The antibody Fv covered a largely helical face of bacterial 6-carboxy-5,6,7,8-tetrahydropterin synthase, along with the neighbouring loops and the C-terminal tail. This surface mixed exposed hydrophobic side chains with charged ones.

Target sequence: MPTVTITRLARFSAAHRLHNPAFSDDENRRIFGKCNSPNFHGHNYTIEVTIAGEPDAGTGYVMDFAELDRIVDADCIDQLDHKNLDLDVPWLSGIRSTAENVVVACWARLEPALISQRTRLSHLRLWETENNYVDYDGS

Starting Fv: VH: EVQLVESGAEVKKPGSSVKVSCKASGGTSDVPYISWVRQAPGQGLEWMGRIGPTHGRTRYAQKFQGRVTITADESTSTAYMELSSLRSEDTAVYYCARLIYISYFTIFDYWGQGTTVTVSS VL: QSALTQPASVSGSLGQSVTISCTGTSSDDGRISLVSWYQQHPGKAPNLMIYDTKRASGVSNRFSGSKSGNTASLTISGLQAEDEADYYCSSMAGPFSYVFGGGTKLTVL

Structure prediction before any mutation:
Amino acid sequence: MPTVTITRLARFSAAHRLHNPAFSDDENRRIFGKCNSPNFHGHNYTIEVTIAGEPDAGTGYVMDFAELDRIVDADCIDQLDHKNLDLDVPWLSGIRSTAENVVVACWARLEPALISQRTRLSHLRLWETENNYVDYDGS
Amino acid sequence: EVQLVESGAEVKKPGSSVKVSCKASGGTSDVPYISWVRQAPGQGLEWMGRIGPTHGRTRYAQKFQGRVTITADESTSTAYMELSSLRSEDTAVYYCARLIYISYFTIFDYWGQGTTVTVSS
Amino acid sequence: QSALTQPASVSGSLGQSVTISCTGTSSDDGRISLVSWYQQHPGKAPNLMIYDTKRASGVSNRFSGSKSGNTASLTISGLQAEDEADYYCSSMAGPFSYVFGGGTKLTVL
């Protein structure tokens, strides 16, 4: 049986600040620029969740899209949407909220719920803006 | 109900290796995340590392990086933890524990009975 | 969370209440650390009691969890002799790693 990937796109809006308390205020402003503003700023994120697996012989599905949507929403999107990534998301606590760190944390949240004997989480792409994205494959 | 059964006690010499097994039984066809946690006599719990169910992805605590190897055999539902270059301070009880995600949390909900490893000359 | 700090021991008399604290290293303005609590009797494996502020299935309502700032607390009311045990908090130390507090020995007087 061939391995097929399926992808769900999901969106959330969140606020954050890029700040390192080990740096001086001047270092933080130099390194993070306007992303260091103490009043936080927001992005409209898009995450692409890719599942790999062999289609079921009976249904033809890698995974039911309705089930994929429910898991992605419950274990990831609903916990990020309209939240402050630095203050309101317990599994991001202590993690500087760069897109790189956020996508890795999303992987850690989603993989346990999406893995089965037939399926695995294959890839995440997180768009921070329409022009900027990061990729992660669990390595 | 998941049960985790570990291999028997071991006595080892410094410089050698030990490999502890953890067999999962009970439950359905779940392939659990298995973590290894040790406890030296009179001391606290210390997380060592974990293995995920698919493709054997592992994560290790920095303290044990380079000395610990965690593997799994899905056909027998058994995870293994191997600790090399043993020292007297590695004398401890070694637990396996199932790691699961619930709400915002990651928890260890089922534990093996523990395997006593004694490192002495 | 790079480390979790617990008192080495606490004590209380039968029928009273005790509270065991678990404090993370503060890195972000007093944000609350998300912890779970385990009870361990001598010679036995740990047993999950509390995750965040919720009791695990089958755990007596005498056990409760709370949090404030970077400190989580386990409170045991109506102390009984069988509550004498070691108690550990645990937290994520990163997306894929975990840490335990040093443990607290509870003595019931």

All structures and binding effects here were computed, and only experiments could confirm them. Numbering runs sequentially along each chain, without an antibody scheme, and residues with no heavy-chain or light-chain label belong to the target. Each variant was compared with its parent, the best design up to that point.

The first variant was heavy-chain S29F/V31T/S103D. Of the old residues, only heavy-chain S103 had a steady contact, a backbone hydrogen bond to R109. Predicted affinity rose sharply, and this became the parent. The new aspartate lost that bond, while the phenylalanine and threonine only grazed Q117 and I115. However, the Fv shifted, settling heavy-chain P32 against P112 and I115, and heavy-chain Y33 against E111. That reseating may explain the gain, though no single edit could be credited.

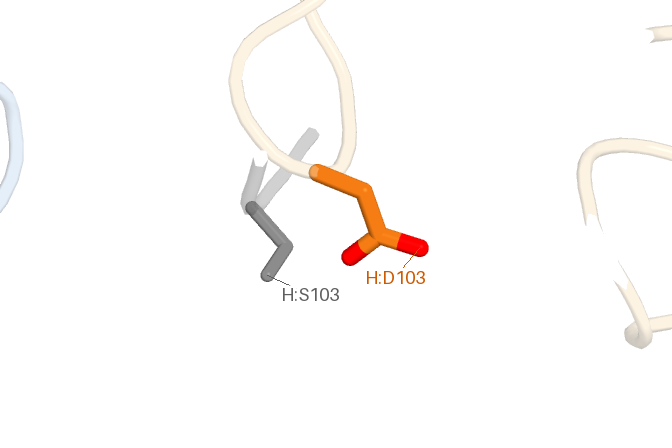
Heavy-chain S103D, with no target residue near enough to draw; close-ups show old side chains in gray, new ones in orange and target residues in blue. Here and below, any dashes link polar atoms that lie close in one sampled model; some don't hold up in repeat predictions, and the text doesn't count them.

Heavy-chain R59G/Y101T came with light-chain R31G. The heavy-chain arginine had hydrogen-bonded to Y136 and the G138 backbone, and the tyrosine had bonded to D75 while lying against P112 and A113. The light-chain arginine had brushed L87, P90 and S93. Predicted binding was far weaker, and the Fv could not be placed reliably. Stripping out well-engaged heavy-chain side chains was the likely cause.

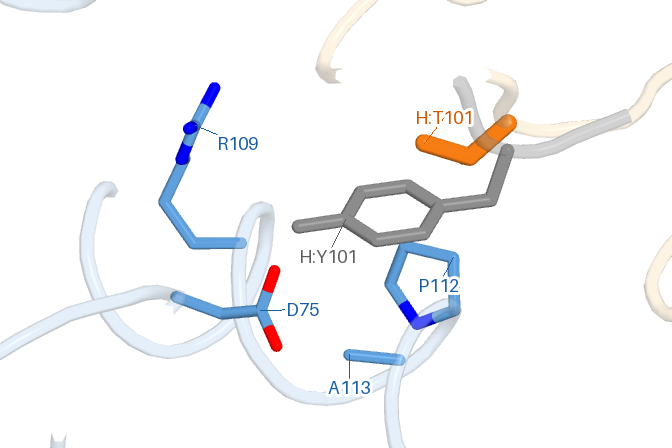
Heavy-chain Y101T, overlaid on the parent's pose, beside D75, R109, P112 and A113.

In heavy-chain T54I/Y101K with light-chain S33A, the same tyrosine changed alongside a threonine bordering S116 and Q117 and a serine with no steady partner. The variant came out behind in the prediction. The isoleucine met I115 and the lysine formed a salt bridge with D75, but the ring's packing was gone and the new charge lay near R109, which probably offset those gains.

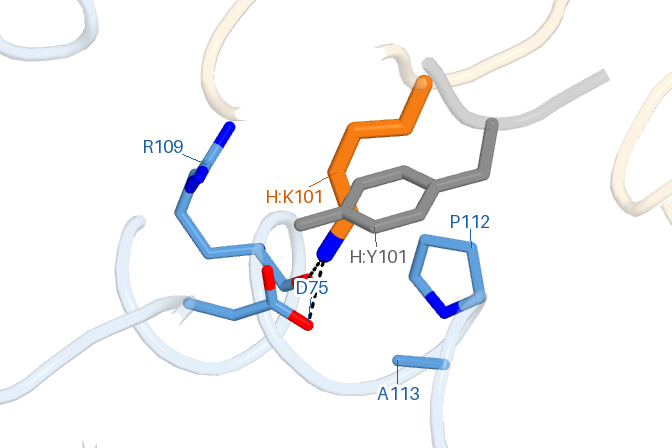
Heavy-chain Y101K among D75, R109, P112 and A113.

Light-chain I32L/M92R altered two residues that had no lasting hold on the target. Predicted affinity fell. The arginine just reached A108, and heavy-chain P32 left I115, although heavy-chain R50 gained a salt bridge to E111. These mixed changes offered no clear explanation.

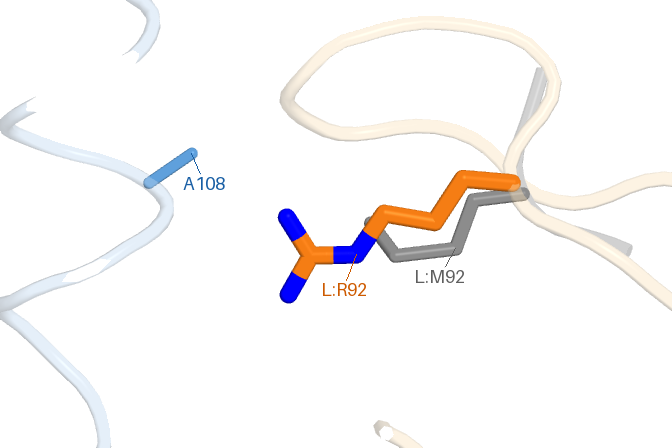
Light-chain M92R next to A108.

Heavy-chain F29N/F105L was combined with light-chain F96W. The heavy-chain rings had skimmed Q117 and R109, while the light-chain ring had nestled among V104, W107, A108 and Y136. The set was computed to be strongly unfavorable and gave no dependable binding geometry. Tryptophan may have been too bulky for that site.

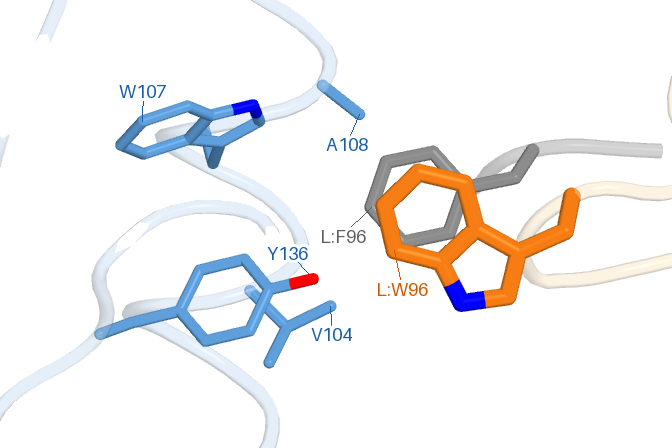
Light-chain F96W, laid onto the parent's pose, with V104, W107, A108 and Y136.

Heavy-chain R57F/Y101H with light-chain D29Q changed the arginine salt-bridged to E111, the tyrosine at D75 and an aspartate hydrogen-bonded to S93. These edits were predicted to impair binding severely. No convincing complex emerged, perhaps because polar anchors in three loops had been disturbed at once.

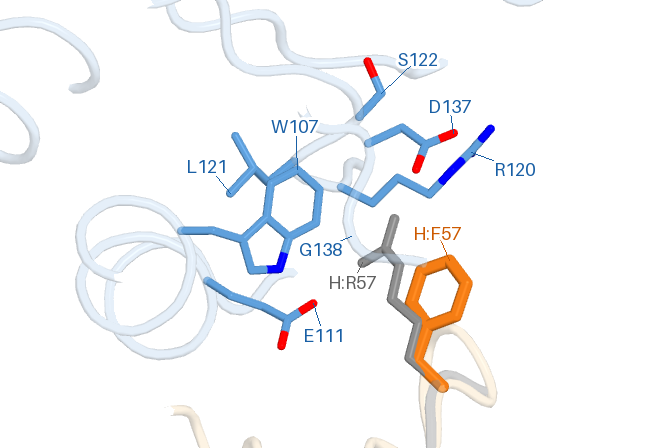
Heavy-chain R57F, superimposed on the parent's pose, near W107, E111, R120 and G138.

Heavy-chain Y33F/T54Q/R57N replaced the tyrosine hydrogen-bonded to E111, the threonine beside S116 and Q117, and the arginine paired with E111. Predicted affinity dropped steeply. In a shifted pose, the glutamine lay against S116 and Q117, and the phenylalanine kept only P112. E111 bonded instead to the asparagine and heavy-chain R50, apparently poor substitutes for its original partners.

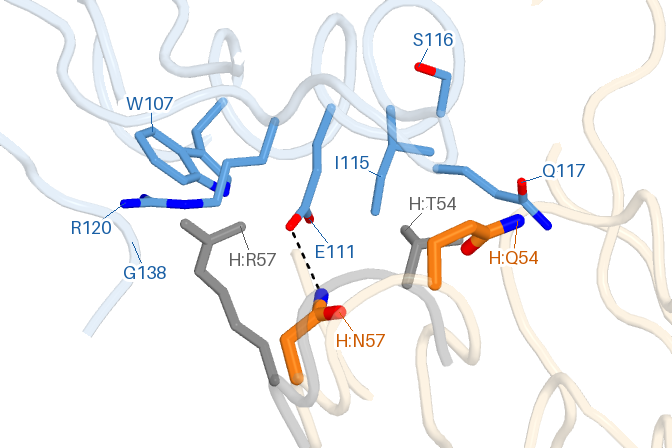
Heavy-chain T54Q/R57N with W107, E111, S116, Q117 and G138.

Next came heavy-chain T31V/P32Y/H55Y. The threonine had grazed I115, the proline had rested on P112 and I115, and the histidine had leaned on E111. The variant came out far behind in the prediction, with its orientation left uncertain. A large ring replacing a compact, rigid proline could have spoiled the fit, although the edit at the histidine might also have contributed.

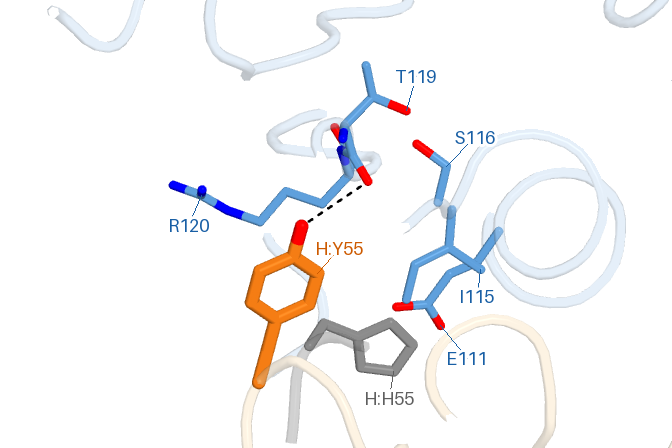
Heavy-chain H55Y near E111, I115, S116 and R120.

Heavy-chain T31V/I102L with light-chain R31G involved the threonine near I115, an isoleucine without steady contacts, and the arginine skirting L87, P90 and S93. Predicted binding was essentially unchanged, and the parent stayed. The valine still brushed I115, and the glycine S93. Both had appeared in earlier variants, so those large losses probably arose from their companion edits.

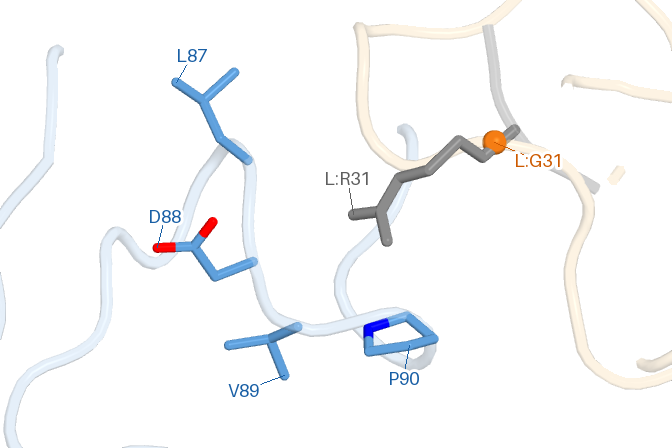
Light-chain R31G beside L87, D88, V89 and P90.

Heavy-chain T28I was paired with light-chain P95F. The threonine had no regular partner, and the proline touched only V104. The pair was predicted to improve binding and became the new parent. The phenylalanine spread across I95, N101, V104 and A105, and heavy-chain R59 gained a bond to the S139 backbone. Since the isoleucine remained unengaged, fuller burial of this mostly nonpolar patch seemed the likelier cause.

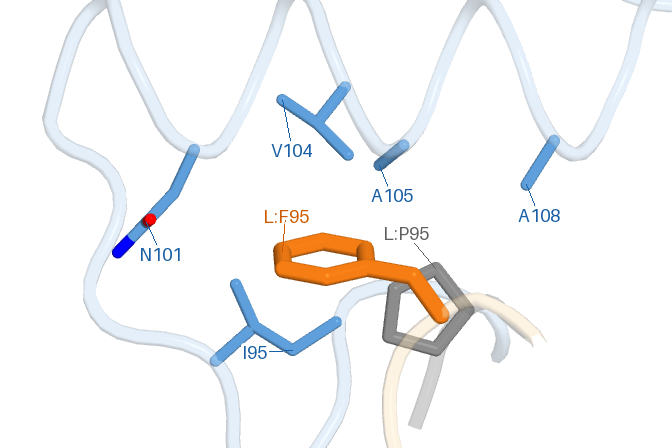
Light-chain P95F with I95, N101, V104, A105 and A108.

Heavy-chain R57T/R59F exchanged two arginines, the first engaging W107, E111 and G138, the second Y136 and the backbone of G138 and S139. Predicted binding was much weaker. The threonine scarcely reached G138 and the phenylalanine found no steady partner, suggesting that E111 and the tail called for long, positively charged hydrogen-bond donors.

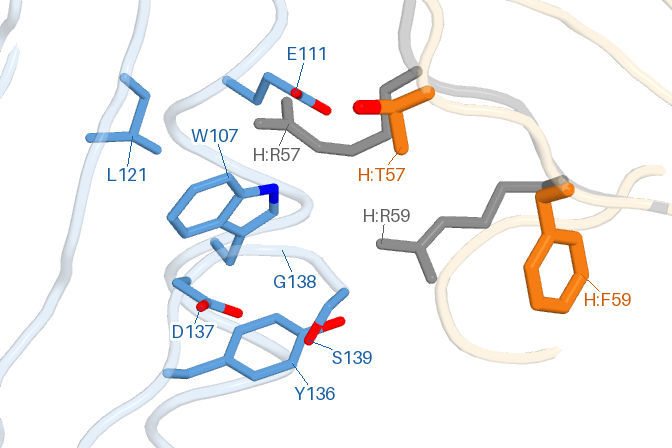
Heavy-chain R57T/R59F with W107, E111, Y136, G138 and S139.

With heavy-chain R50Y/T54A, the old contacts were light: the arginine to E111, the threonine to S116 and Q117. The change was computed to be unfavorable. The tyrosine made no stable contact, the alanine grazed I115 and S116, and contacts with D75, W91 and S139 disappeared elsewhere. The cost may therefore have been indirect, through the positioning of other residues.

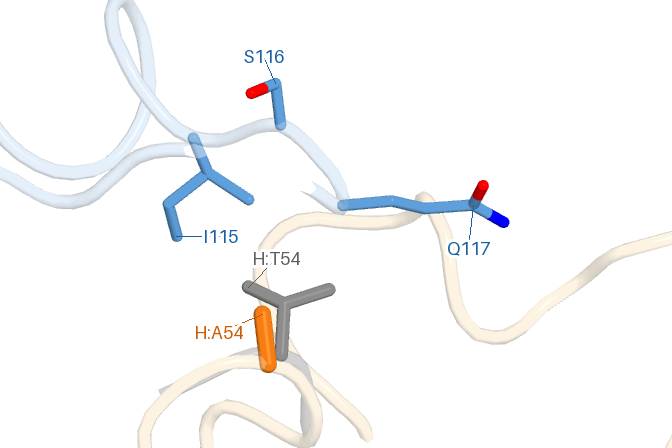
Heavy-chain T54A beside I115, S116 and Q117.

Heavy-chain Y101R with light-chain D29V/F95P replaced the tyrosine at D75, the aspartate at S93 and the ring spanning I95 to A105. Predicted affinity fell a long way. Like lysine before it, the arginine paired with D75 but sat close to the positive R109. The valine lost the S93 bond and the restored proline reached only V104, so all three edits plausibly contributed.

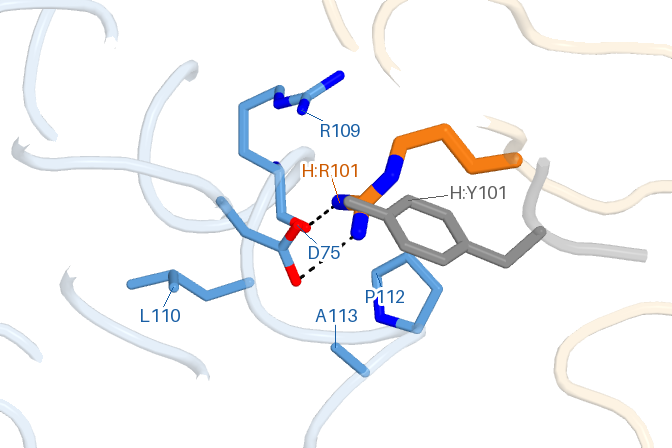
Heavy-chain Y101R among D75, R109, P112 and A113.

Another variant joined heavy-chain D30N/R57P to light-chain D28Y. The aspartates had hydrogen-bonded to Q117 and S93 respectively, and the arginine had held W107, E111 and G138. Predicted binding was weaker. The tyrosine found new surface on H19, P21, G94, I95 and R96, but this seemingly did not repay the lost hydrogen bonds and salt bridge.

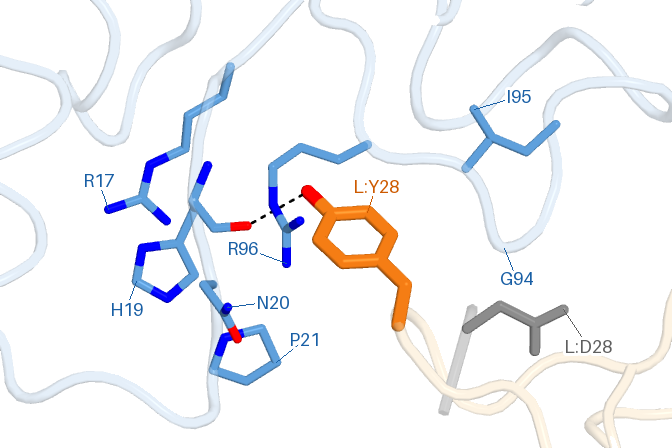
Light-chain D28Y with H19, P21, G94, I95 and R96.

Heavy-chain P32L/R57L put leucines in place of the proline on P112 and I115 and the arginine at E111. The pair was predicted to impair binding greatly, and no trustworthy arrangement was found. Leucine could supply neither the proline's backbone constraint nor the arginine's charge, and either loss may have mattered.

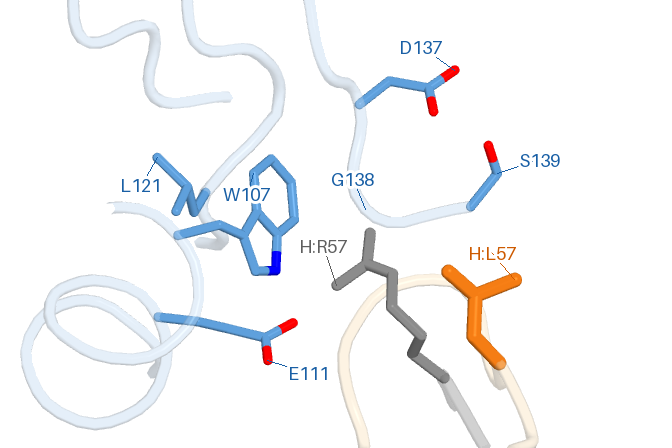
Heavy-chain R57L near W107, E111, D137 and G138.

Light-chain R31Y/F96Y changed the arginine at the edge of L87 and S93 and the ring among V104, W107, A108 and Y136. In the prediction, this came out far behind. Light-chain Y96 hydrogen-bonded to Y136 but lost W107, while light-chain Y31 only brushed S93. As glycine had been tolerated at the latter position, I suspected the hydroxyl added to the hydrophobic site.

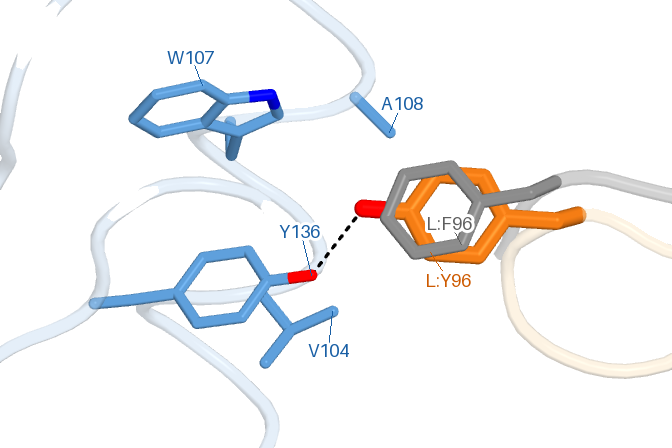
Light-chain F96Y with V104, W107, A108 and Y136.

Heavy-chain R59Y/Y101L with light-chain F95L altered the arginine holding the tail, the tyrosine at D75 and the ring over I95, N101, V104 and A105. The combination was computed to be highly unfavorable. The new tyrosine did not hold the tail, the heavy-chain leucine touched R109 and P112 but not D75, and the light-chain leucine missed N101. The remaining packing presumably could not make up for the lost hydrogen bonds.

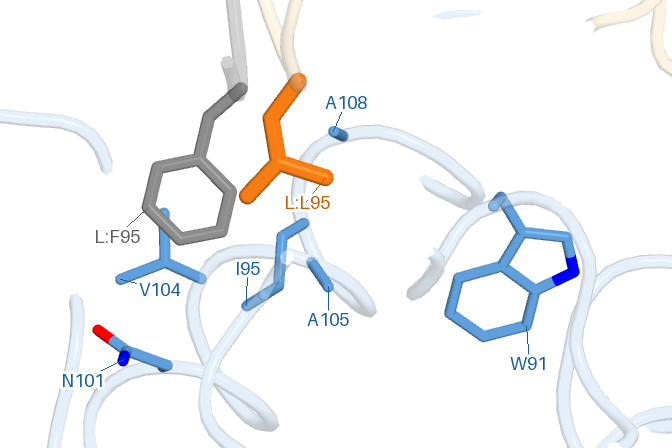
Light-chain F95L near W91, I95, N101, V104 and A105.

The best design overall carried heavy-chain T28I/S29F/V31T/S103D and light-chain P95F. Its predicted binding was far stronger than that of the starting Fv, and its interface was modelled with confidence.

Final Fv: VH: EVQLVESGAEVKKPGSSVKVSCKASGGIFDTPYISWVRQAPGQGLEWMGRIGPTHGRTRYAQKFQGRVTITADESTSTAYMELSSLRSEDTAVYYCARLIYIDYFTIFDYWGQGTTVTVSS VL: QSALTQPASVSGSLGQSVTISCTGTSSDDGRISLVSWYQQHPGKAPNLMIYDTKRASGVSNRFSGSKSGNTASLTISGLQAEDEADYYCSSMAGFFSYVFGGGTKLTVL

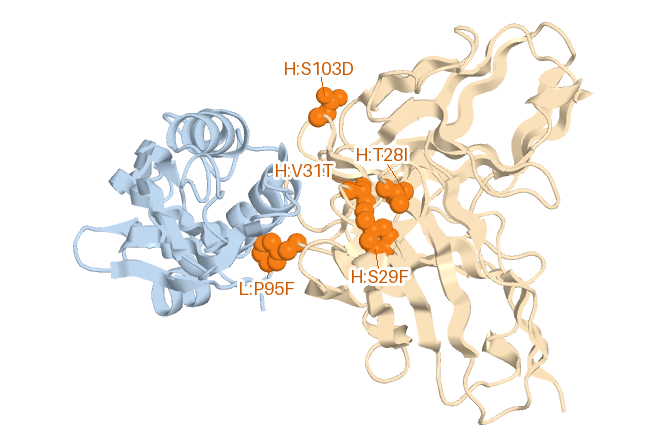
The whole final complex, with the target in pale blue, the binder in pale orange and side chains that differ from the start as orange spheres.

The predictions favored a binder that covered the hydrophobic patch around V104, W107 and A108 with phenylalanines at light-chain 95 and 96, and set the compact heavy-chain P32 against P112 and I115. They also favored specific polar partners: heavy-chain Y33 and R57 for E111, heavy-chain R59 for the tail, and heavy-chain Y101, whose uncharged ring could both pack and bond to D75. Heavy-chain Y104, F105 and T106 added packing, while heavy-chain D30 bonded to Q117 and light-chain D28 and D29 to S93.

Because edits always came in groups, these preferences remained inferences. The changes to avoid appeared to be removing heavy-chain R57 or R59, placing a positive charge beside R109, enlarging heavy-chain P32, and making light-chain F96 bulkier or more polar.